# Minibinder variants against a Priestia DUF2087 domain-containing protein

Target, the DUF2087 domain-containing protein from Priestia (possibly a single domain of it): MYIDKYQISEEEIKKVLNIYFKEERLIQIPKKEKKRVIILLYISRKFQKNTYYTEKEVNEILKDVFEDFVMIRRYLIDYKFLNRNKEGTKYRVVNI

Starting minibinder, 87 residues: MSAKEEYKKTDREFRELVSQMEDYASELASEAARIGYIVIWEAWKAVKKGEKTGRLDEGFEEAVKILKEAAKELKKVLAEVKAAAAQ

Predicted structure:
Amino acid sequence: MYIDKYQISEEEIKKVLNIYFKEERLIQIPKKEKKRVIILLYISRKFQKNTYYTEKEVNEILKDVFEDFVMIRRYLIDYKFLNRNKEGTKYRVVNI
Amino acid sequence: MSAKEEYKKTDREFRELVSQMEDYASELASEAARIGYIVIWEAWKAVKKGEKTGRLDEGFEEAVKILKEAAKELKKVLAEVKAAAAQ
Repeated sequence: MYIDKYQISEEEIKKVLNIYFKEERLIQIPKKEKKRVIILLYISRKFQKNTYYTEKEVNEILKDVFEDFVMIRRYLIDYKFLNRNKEGTKYRVVNI
Repeated sequence: MSAKEEYKKTDREFRELVSQMEDYASELASEAARIGYIVIWEAWKAVKKGEKTGRLDEGFEEAVKILKEAAKELKKVLAEVKAAAAQ
């Protein structure tokens, strides 16, 4: 997992979130991967564990976070914070 | 160019300026990038106010003004950061 690659303190998480989020909206996807992992972890917590979502439901959650919510959804899958089935019809958060 | 299109272009250019600041490790560059994100947020709020009041063009125009004024200062800081890194 990408999050295991980095030693991330609570203080660092708080600092990054304070810079990149304003009123629960993501201002910009971080250029540096460590910061990006932190942002994606925080966003992943908006999904309930042990719950399957359709793509439309995922999009509805993410549209309030970032204008290009498709890019965020792709990052969540690529960084393995979300899993989806082969058909793209079921999404669920990966327990971290 | 429409007010909306000018906002989108100005926002894109400003974000690129902030992105260049993130390439440097100095405290000055880090602080400038942080301020840059606050400016982007303030410009966004101006757009959203225009949407809520039905005065869309005024919202875009105010956002452009915010971004352009901040860009003048941020470019000066970037020049200083670049000069310091070259020494």

The site centred on a stretch of the target running from the helical residues Ile19 and Tyr20 through a loop to Lys31 and Lys32. It combined hydrophobic side chains, such as Ile27, with basic ones, such as Lys22 and Arg25. The binder faced it with polar residues on helix 1 and mostly aromatic and aliphatic residues on helix 2.

All structures and effects described here were predicted, and none rests on a binding measurement. Each variant was made from, and compared with, the best design up to that point, called the parent.

## Helix 2 and the polar face of helix 1

V39I added a carbon to binder Val39, a helix 2 residue with no consistent target contact. The substitution was predicted to be very harmful. The variant could not be placed reliably on the target, and the interface contacts did not explain why.

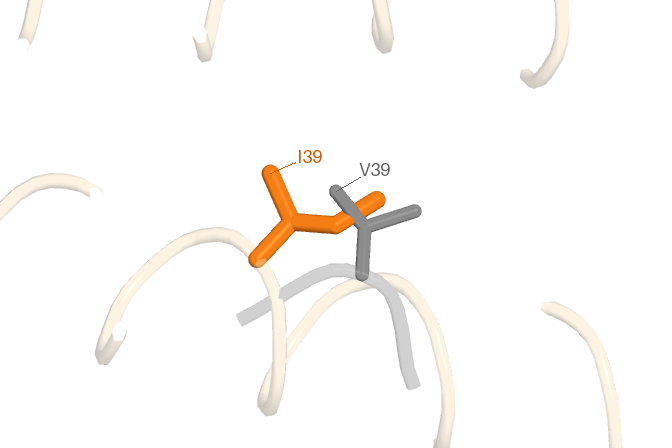
The V39I substitution, with no target residue near enough to draw; close-ups show the old side chain in gray, the new one in orange and target residues in blue. These views use one predicted model apiece and draw its polar contacts as dashes; the text follows the consensus of the predictions, so the two can differ.

S19E put an acidic side chain on helix 1, where Ser19 had only grazed target Lys31. The prediction was that this would be harmful, and no dependable binding arrangement emerged. Although glutamate can pair with lysine, it may have been too long here, or too close to the binder's own acidic Glu22 and Asp23.

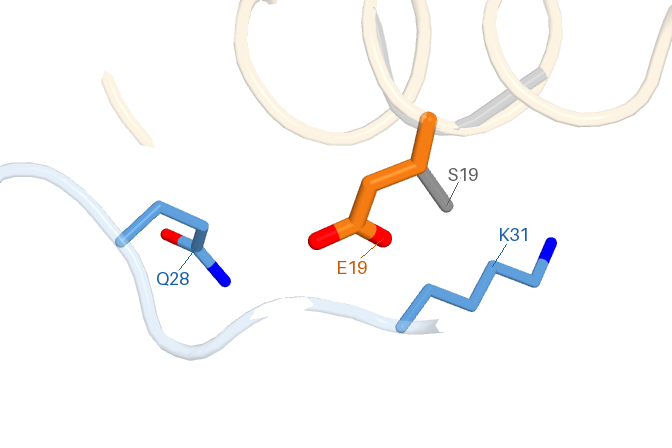
S19E laid onto the parent's pose, with target Gln28 and Lys31.

D23N exchanged an acid for its amide one turn further along helix 1, where Asp23 formed a salt bridge with target Lys31. This was predicted to be harmful. The binder's position became uncertain, and because asparagine is nearly the same shape as aspartate, the missing charge was the likely cause.

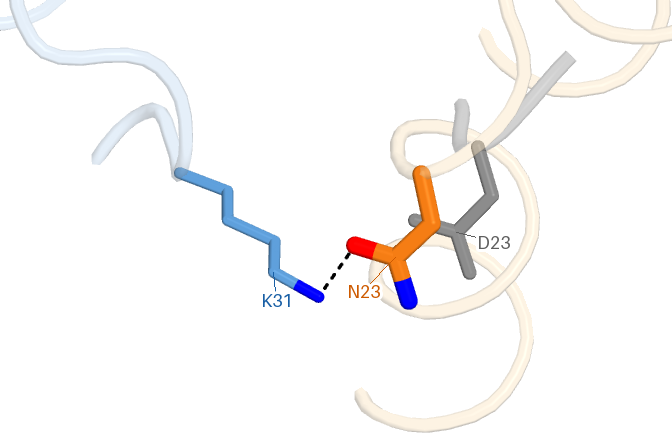
D23N beside target Lys31.

I40M replaced Ile40 on helix 2, which rested against target Ile27, with the longer, unbranched methionine. The predicted effect was strongly harmful, leaving no well-defined complex. Hydrophobicity alone was apparently insufficient, and the extra reach may have held helix 2 away from the target.

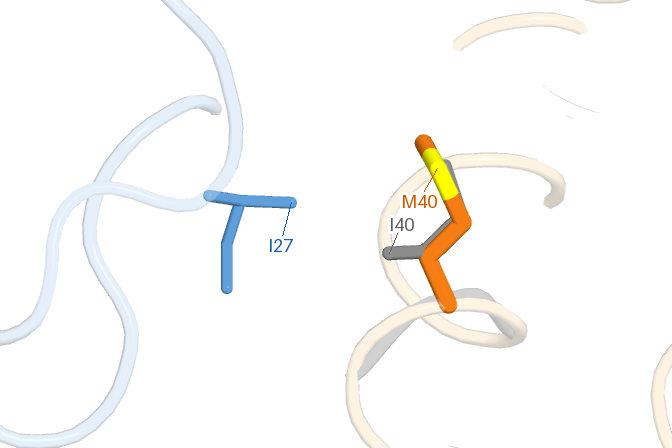
I40M superimposed on the parent's pose, next to target Ile27.

R15Y introduced an aromatic ring on helix 1, where Arg15 made hydrogen bonds to the target's Ile27 backbone and to Gln28. It was predicted to be very harmful, and the variant had no reliable placement. A rigid ring with a single hydroxyl probably could not stand in for the flexible reach and hydrogen-bond donors of arginine.

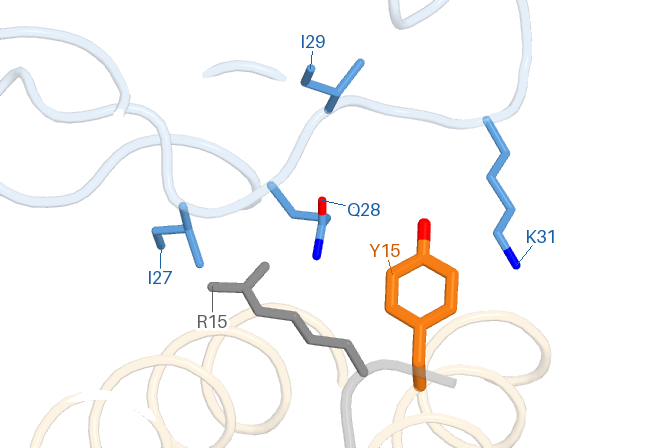
R15Y with target Ile27, Gln28, Ile29 and Lys31.

E22Q neutralised binder Glu22, the helix 1 residue hydrogen-bonded to target Tyr20. In the prediction it was severely harmful, with the binding geometry left unresolved. Glutamine can still accept a hydrogen bond, but a carboxylate is a stronger acceptor and presumably suited the nearby target lysines better.

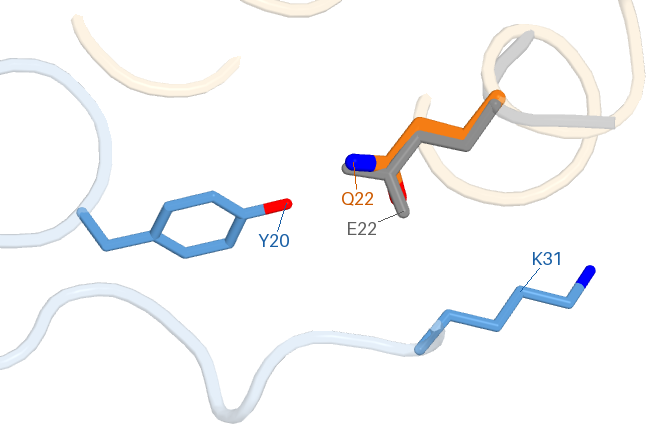
E22Q laid onto the parent's pose, with target Tyr20 and Lys31.

## The contacts with target Ile27 and Lys31

I40A cut the binder side chain lying against target Ile27 down to a methyl group. This was predicted to be harmful, though less so than methionine. The complex could not be modelled with confidence, plausibly because alanine was too short to cover the hydrophobic surface of Ile27.

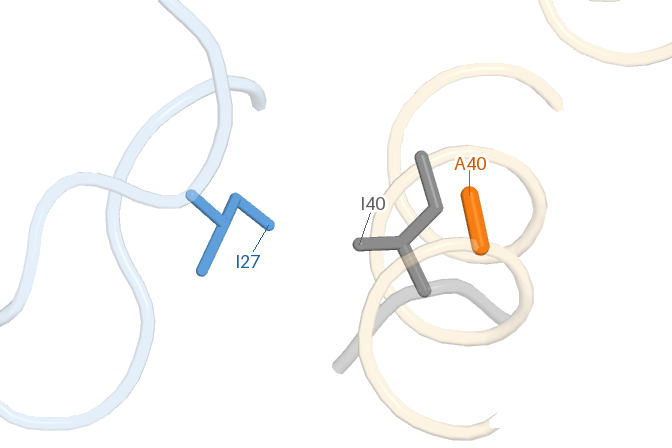
I40A opposite target Ile27.

S19A removed the hydroxyl from binder Ser19, at the edge of contact with target Lys31. The substitution was predicted to be harmless, ranking about level with the parent, and it was not carried forward. Alanine brushed Lys31 just as lightly, which suggested that the hydroxyl contributed little and that either small residue fitted.

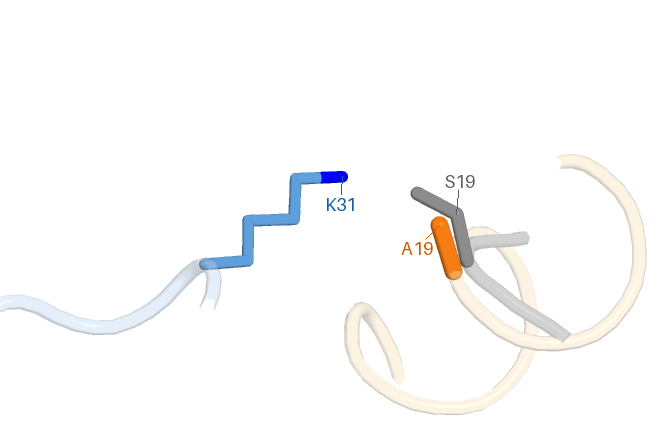
S19A near target Lys31.

I40K placed a long, positively charged side chain where binder Ile40 met target Ile27. A very harmful effect was predicted, and the binder had no clear position on the target. Lysine probably shared methionine's excess length while also bringing a charge to a nonpolar contact in an already basic site.

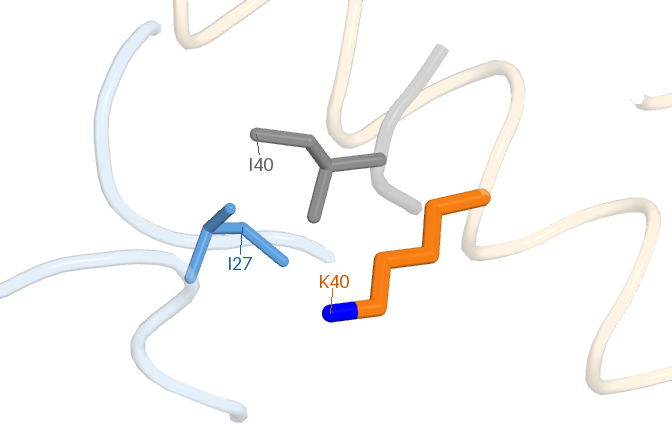
I40K overlaid on the parent's pose, with target Ile27.

D23K reversed the charge of binder Asp23, the salt-bridge partner of target Lys31. It was predicted to be very harmful, more so than the neutral asparagine. No trustworthy arrangement was found, but the order of the outcomes fitted an electrostatic explanation, in which asparagine removed an attraction and lysine replaced it with repulsion.

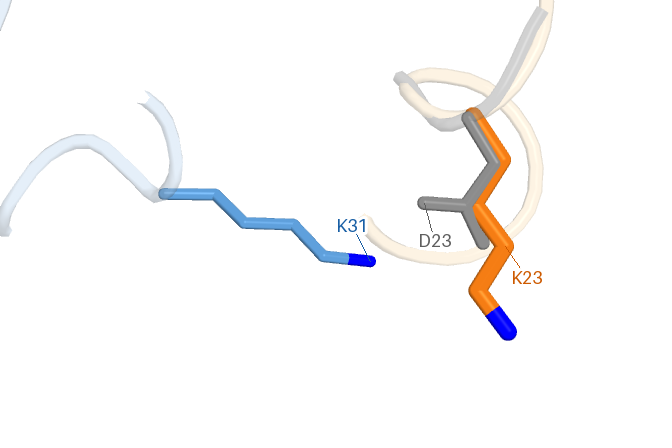
D23K laid onto the parent's pose, with target Lys31.

I40V shortened binder Ile40 by one carbon at its contact with target Ile27, keeping the branch near the backbone. The substitution was predicted to be helpful, and this variant became the parent. Val40 still lay against Ile27. Elsewhere, binder Glu22 gained contact with target Lys31 and a hydrogen bond to its backbone, while binder Arg34 came against target Ile19. Valine may have let both helices settle closer while covering more of Ile27 than alanine could.

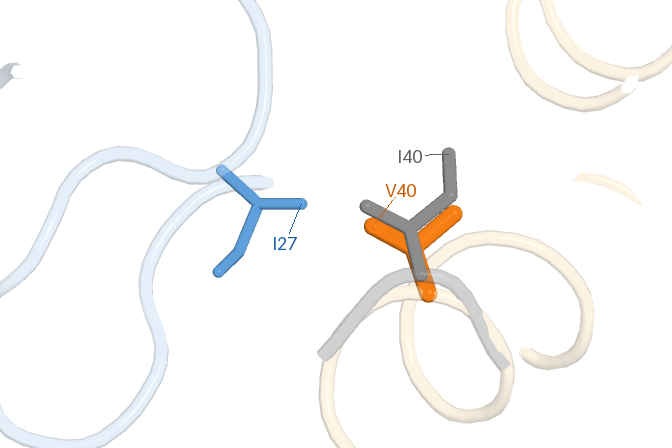
I40V facing target Ile27.

## The helix 2 aromatics and the helix 1 hydrogen bonds

W41F put a smaller ring in place of binder Trp41, which lay across target Lys22, Glu23, Arg25 and Ile27. It was helpful according to the prediction, and the new parent carried both I40V and W41F. Phe41 no longer reached Arg25 but kept the other contacts, and binder Glu22 gained contact with target Lys32. The compact ring probably fitted the loop better while still offering a nonpolar face.

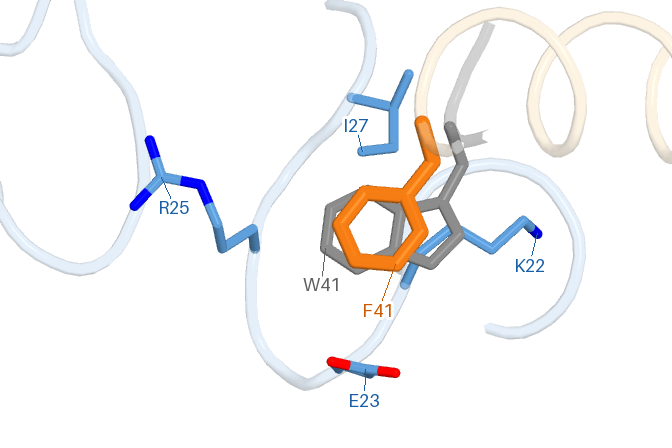
W41F among target Lys22, Glu23, Arg25 and Ile27.

E22K reversed the charge of binder Glu22. In this parent it was hydrogen-bonded to target Tyr20 and to the backbone of Lys31 and Lys32, and it nestled against Pro30, Lys31 and Lys32. The reversal was predicted to be severely harmful, and no convincing complex remained. Lysine cannot accept hydrogen bonds through its charged amine, and together with E22Q the result pointed to a need for the carboxylate.

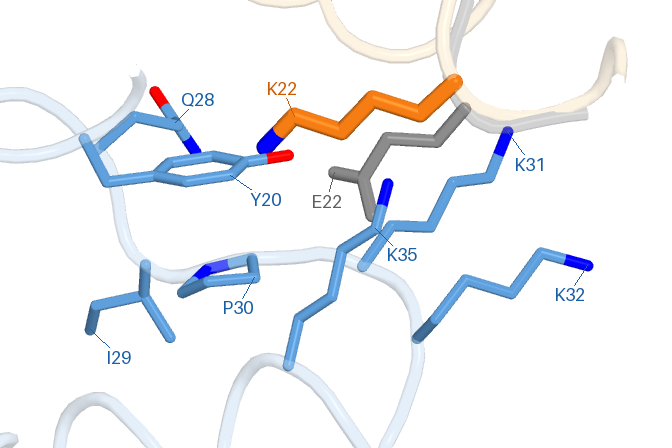
E22K laid onto the parent's pose, with target residues including Tyr20, Pro30, Lys31, Lys32 and Lys35.

W44H substituted a smaller, more polar ring for Trp44 on helix 2, which leaned on target Arg25. The predicted outcome was very harmful, with the binder's placement in doubt. Tryptophan's broad, electron-rich face is a good partner for arginine, and histidine likely offered too little of that surface.

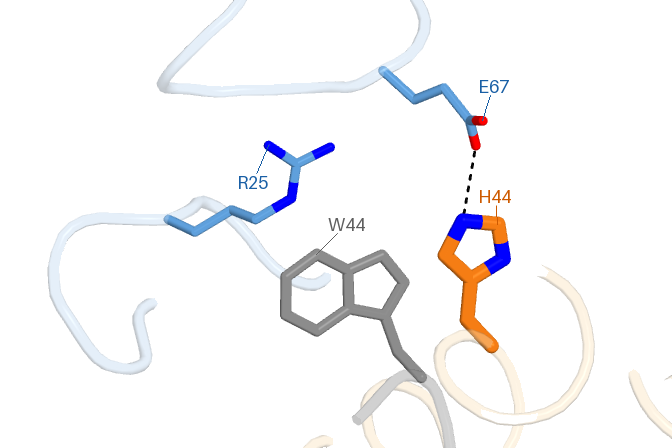
W44H with target Arg25 and Glu67.

F41H brought histidine to the position where binder Phe41 contacted target Lys22, Glu23 and Ile27. This too was predicted to be very harmful, and it gave no settled binding mode. Since both tryptophan and phenylalanine had supported a complex, the position seemed to need a hydrophobic ring against Ile27 and the carbon stems of the charged target residues.

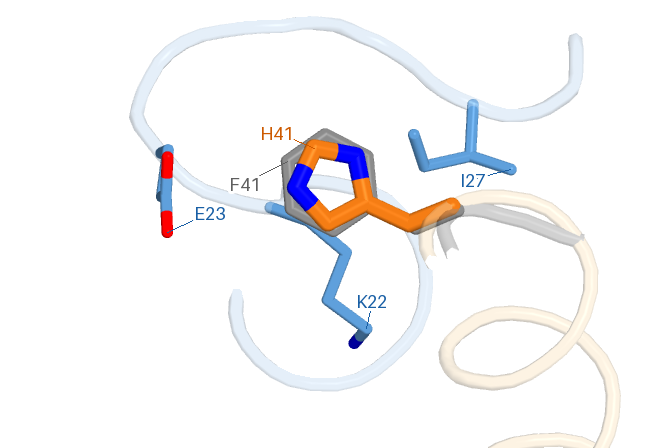
F41H superimposed on the parent's pose, with target Lys22, Glu23 and Ile27.

R15H shortened the binder side chain that hydrogen-bonded to target Gln28 and the backbone of Ile27. The prediction marked it as strongly harmful, and the variant could not be positioned with confidence. Histidine probably fell short of those partners, and as with tyrosine, a ring appeared to be a poor substitute for arginine's guanidinium group.

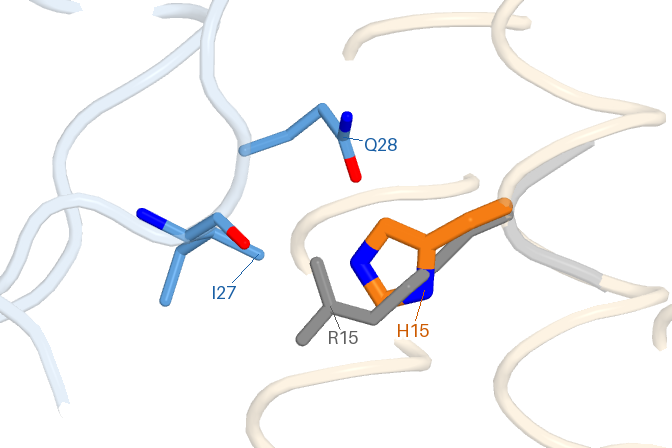
R15H laid onto the parent's pose, with target Ile27 and Gln28.

## Along the target loop from Lys22 to Lys32

V40I returned isoleucine to the position where binder Val40 touched target Ile27, now with Phe41 next to it. The reversion was predicted to be very harmful. Ile40 still met Ile27, but binder Glu22 lost its contacts with target Pro30 and Lys31, including the hydrogen bond to the Lys31 backbone. This largely mirrored I40V and supported the idea that bulk on helix 2 controlled how closely helix 1 could approach the loop.

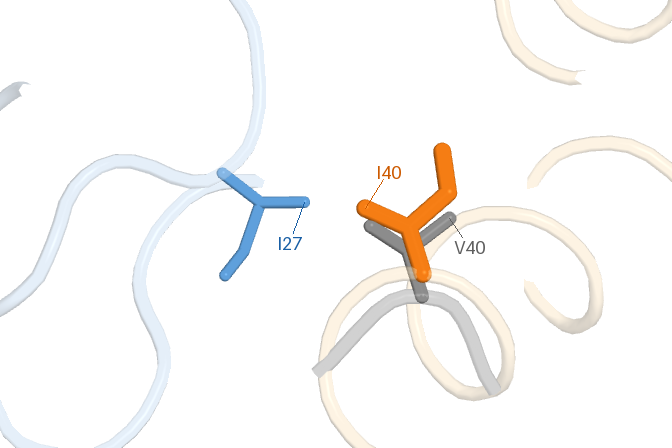
V40I next to target Ile27.

D23P placed proline in helix 1, replacing the aspartate that paired with target Lys31. A severely harmful effect was predicted, with no reliable model of the complex. Proline removed the charge and may also have distorted the helix, as it lacks a backbone amide hydrogen, but this variant could not separate the two effects.

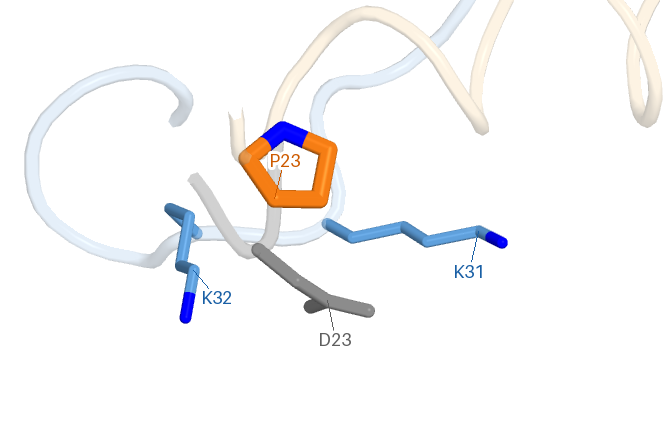
D23P with target Lys31 and Lys32.

I38G removed the side chain of Ile38 on helix 2, which sat against target Lys22. The substitution was predicted to be helpful and was kept. Gly38 made only glancing contact with Lys22, but the backbone of binder Arg34 gained a hydrogen bond to that lysine, and binder Glu22 reached target Lys35. Glycine usually destabilises a helix, so the likely compensation was the room it gave Lys22 to approach the binder's backbone.

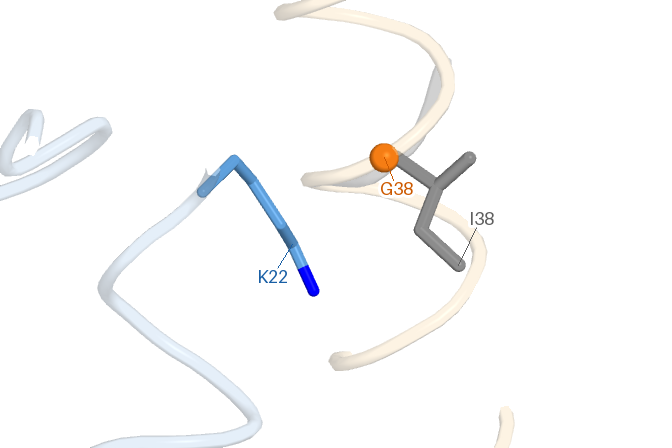
I38G beside target Lys22.

## The whole interface

The best design combined I38G, I40V and W41F. It ranked far above the starting design, and its interface was predicted with confidence.

Final sequence: MSAKEEYKKTDREFRELVSQMEDYASELASEAARIGYGVVFEAWKAVKKGEKTGRLDEGFEEAVKILKEAAKELKKVLAEVKAAAAQ

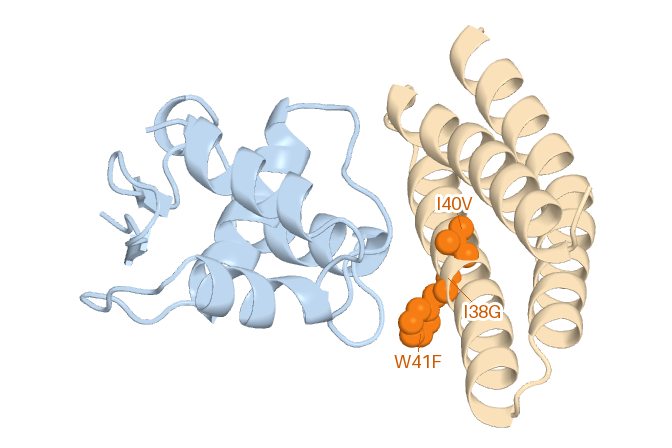
The whole final complex, with the target in pale blue, the binder in pale orange and the side chains that differ from the start as orange spheres.

On helix 1, the predictions favored charged side chains matched to specific partners. Arg15 bonded to target Gln28 and the Ile27 backbone, Glu22 to target Tyr20 and the backbone of Lys31 and Lys32, and Asp23 paired with target Lys31. Between them, binder position 19 tolerated a small residue, either serine or alanine.

On helix 2, they favored hydrophobic side chains of closely fitted size: valine at position 40 against target Ile27, phenylalanine at 41 across the loop, and tryptophan at 44 against target Arg25. Glycine was preferred to isoleucine at 38, next to target Lys22. In the final model, binder Tyr37 also covered target Ile19, Tyr20, Ile27 and Gln28, binder Arg34 touched target Asn18 and Ile19, and target Glu67 made a hydrogen bond with binder Trp44 and a salt bridge with Lys48. Binder positions 34, 37 and 48 were never varied, so their importance remained untested.

The predictions disfavored neutralising or reversing the binder's acids at 22 and 23, as well as proline at 23, glutamate at 19, tyrosine or histidine at 15, and histidine at 41 or 44. At position 40, alanine and every larger residue tried fared worse than valine. Isoleucine at 39 was also disfavored, even though that position made no steady contact with the target.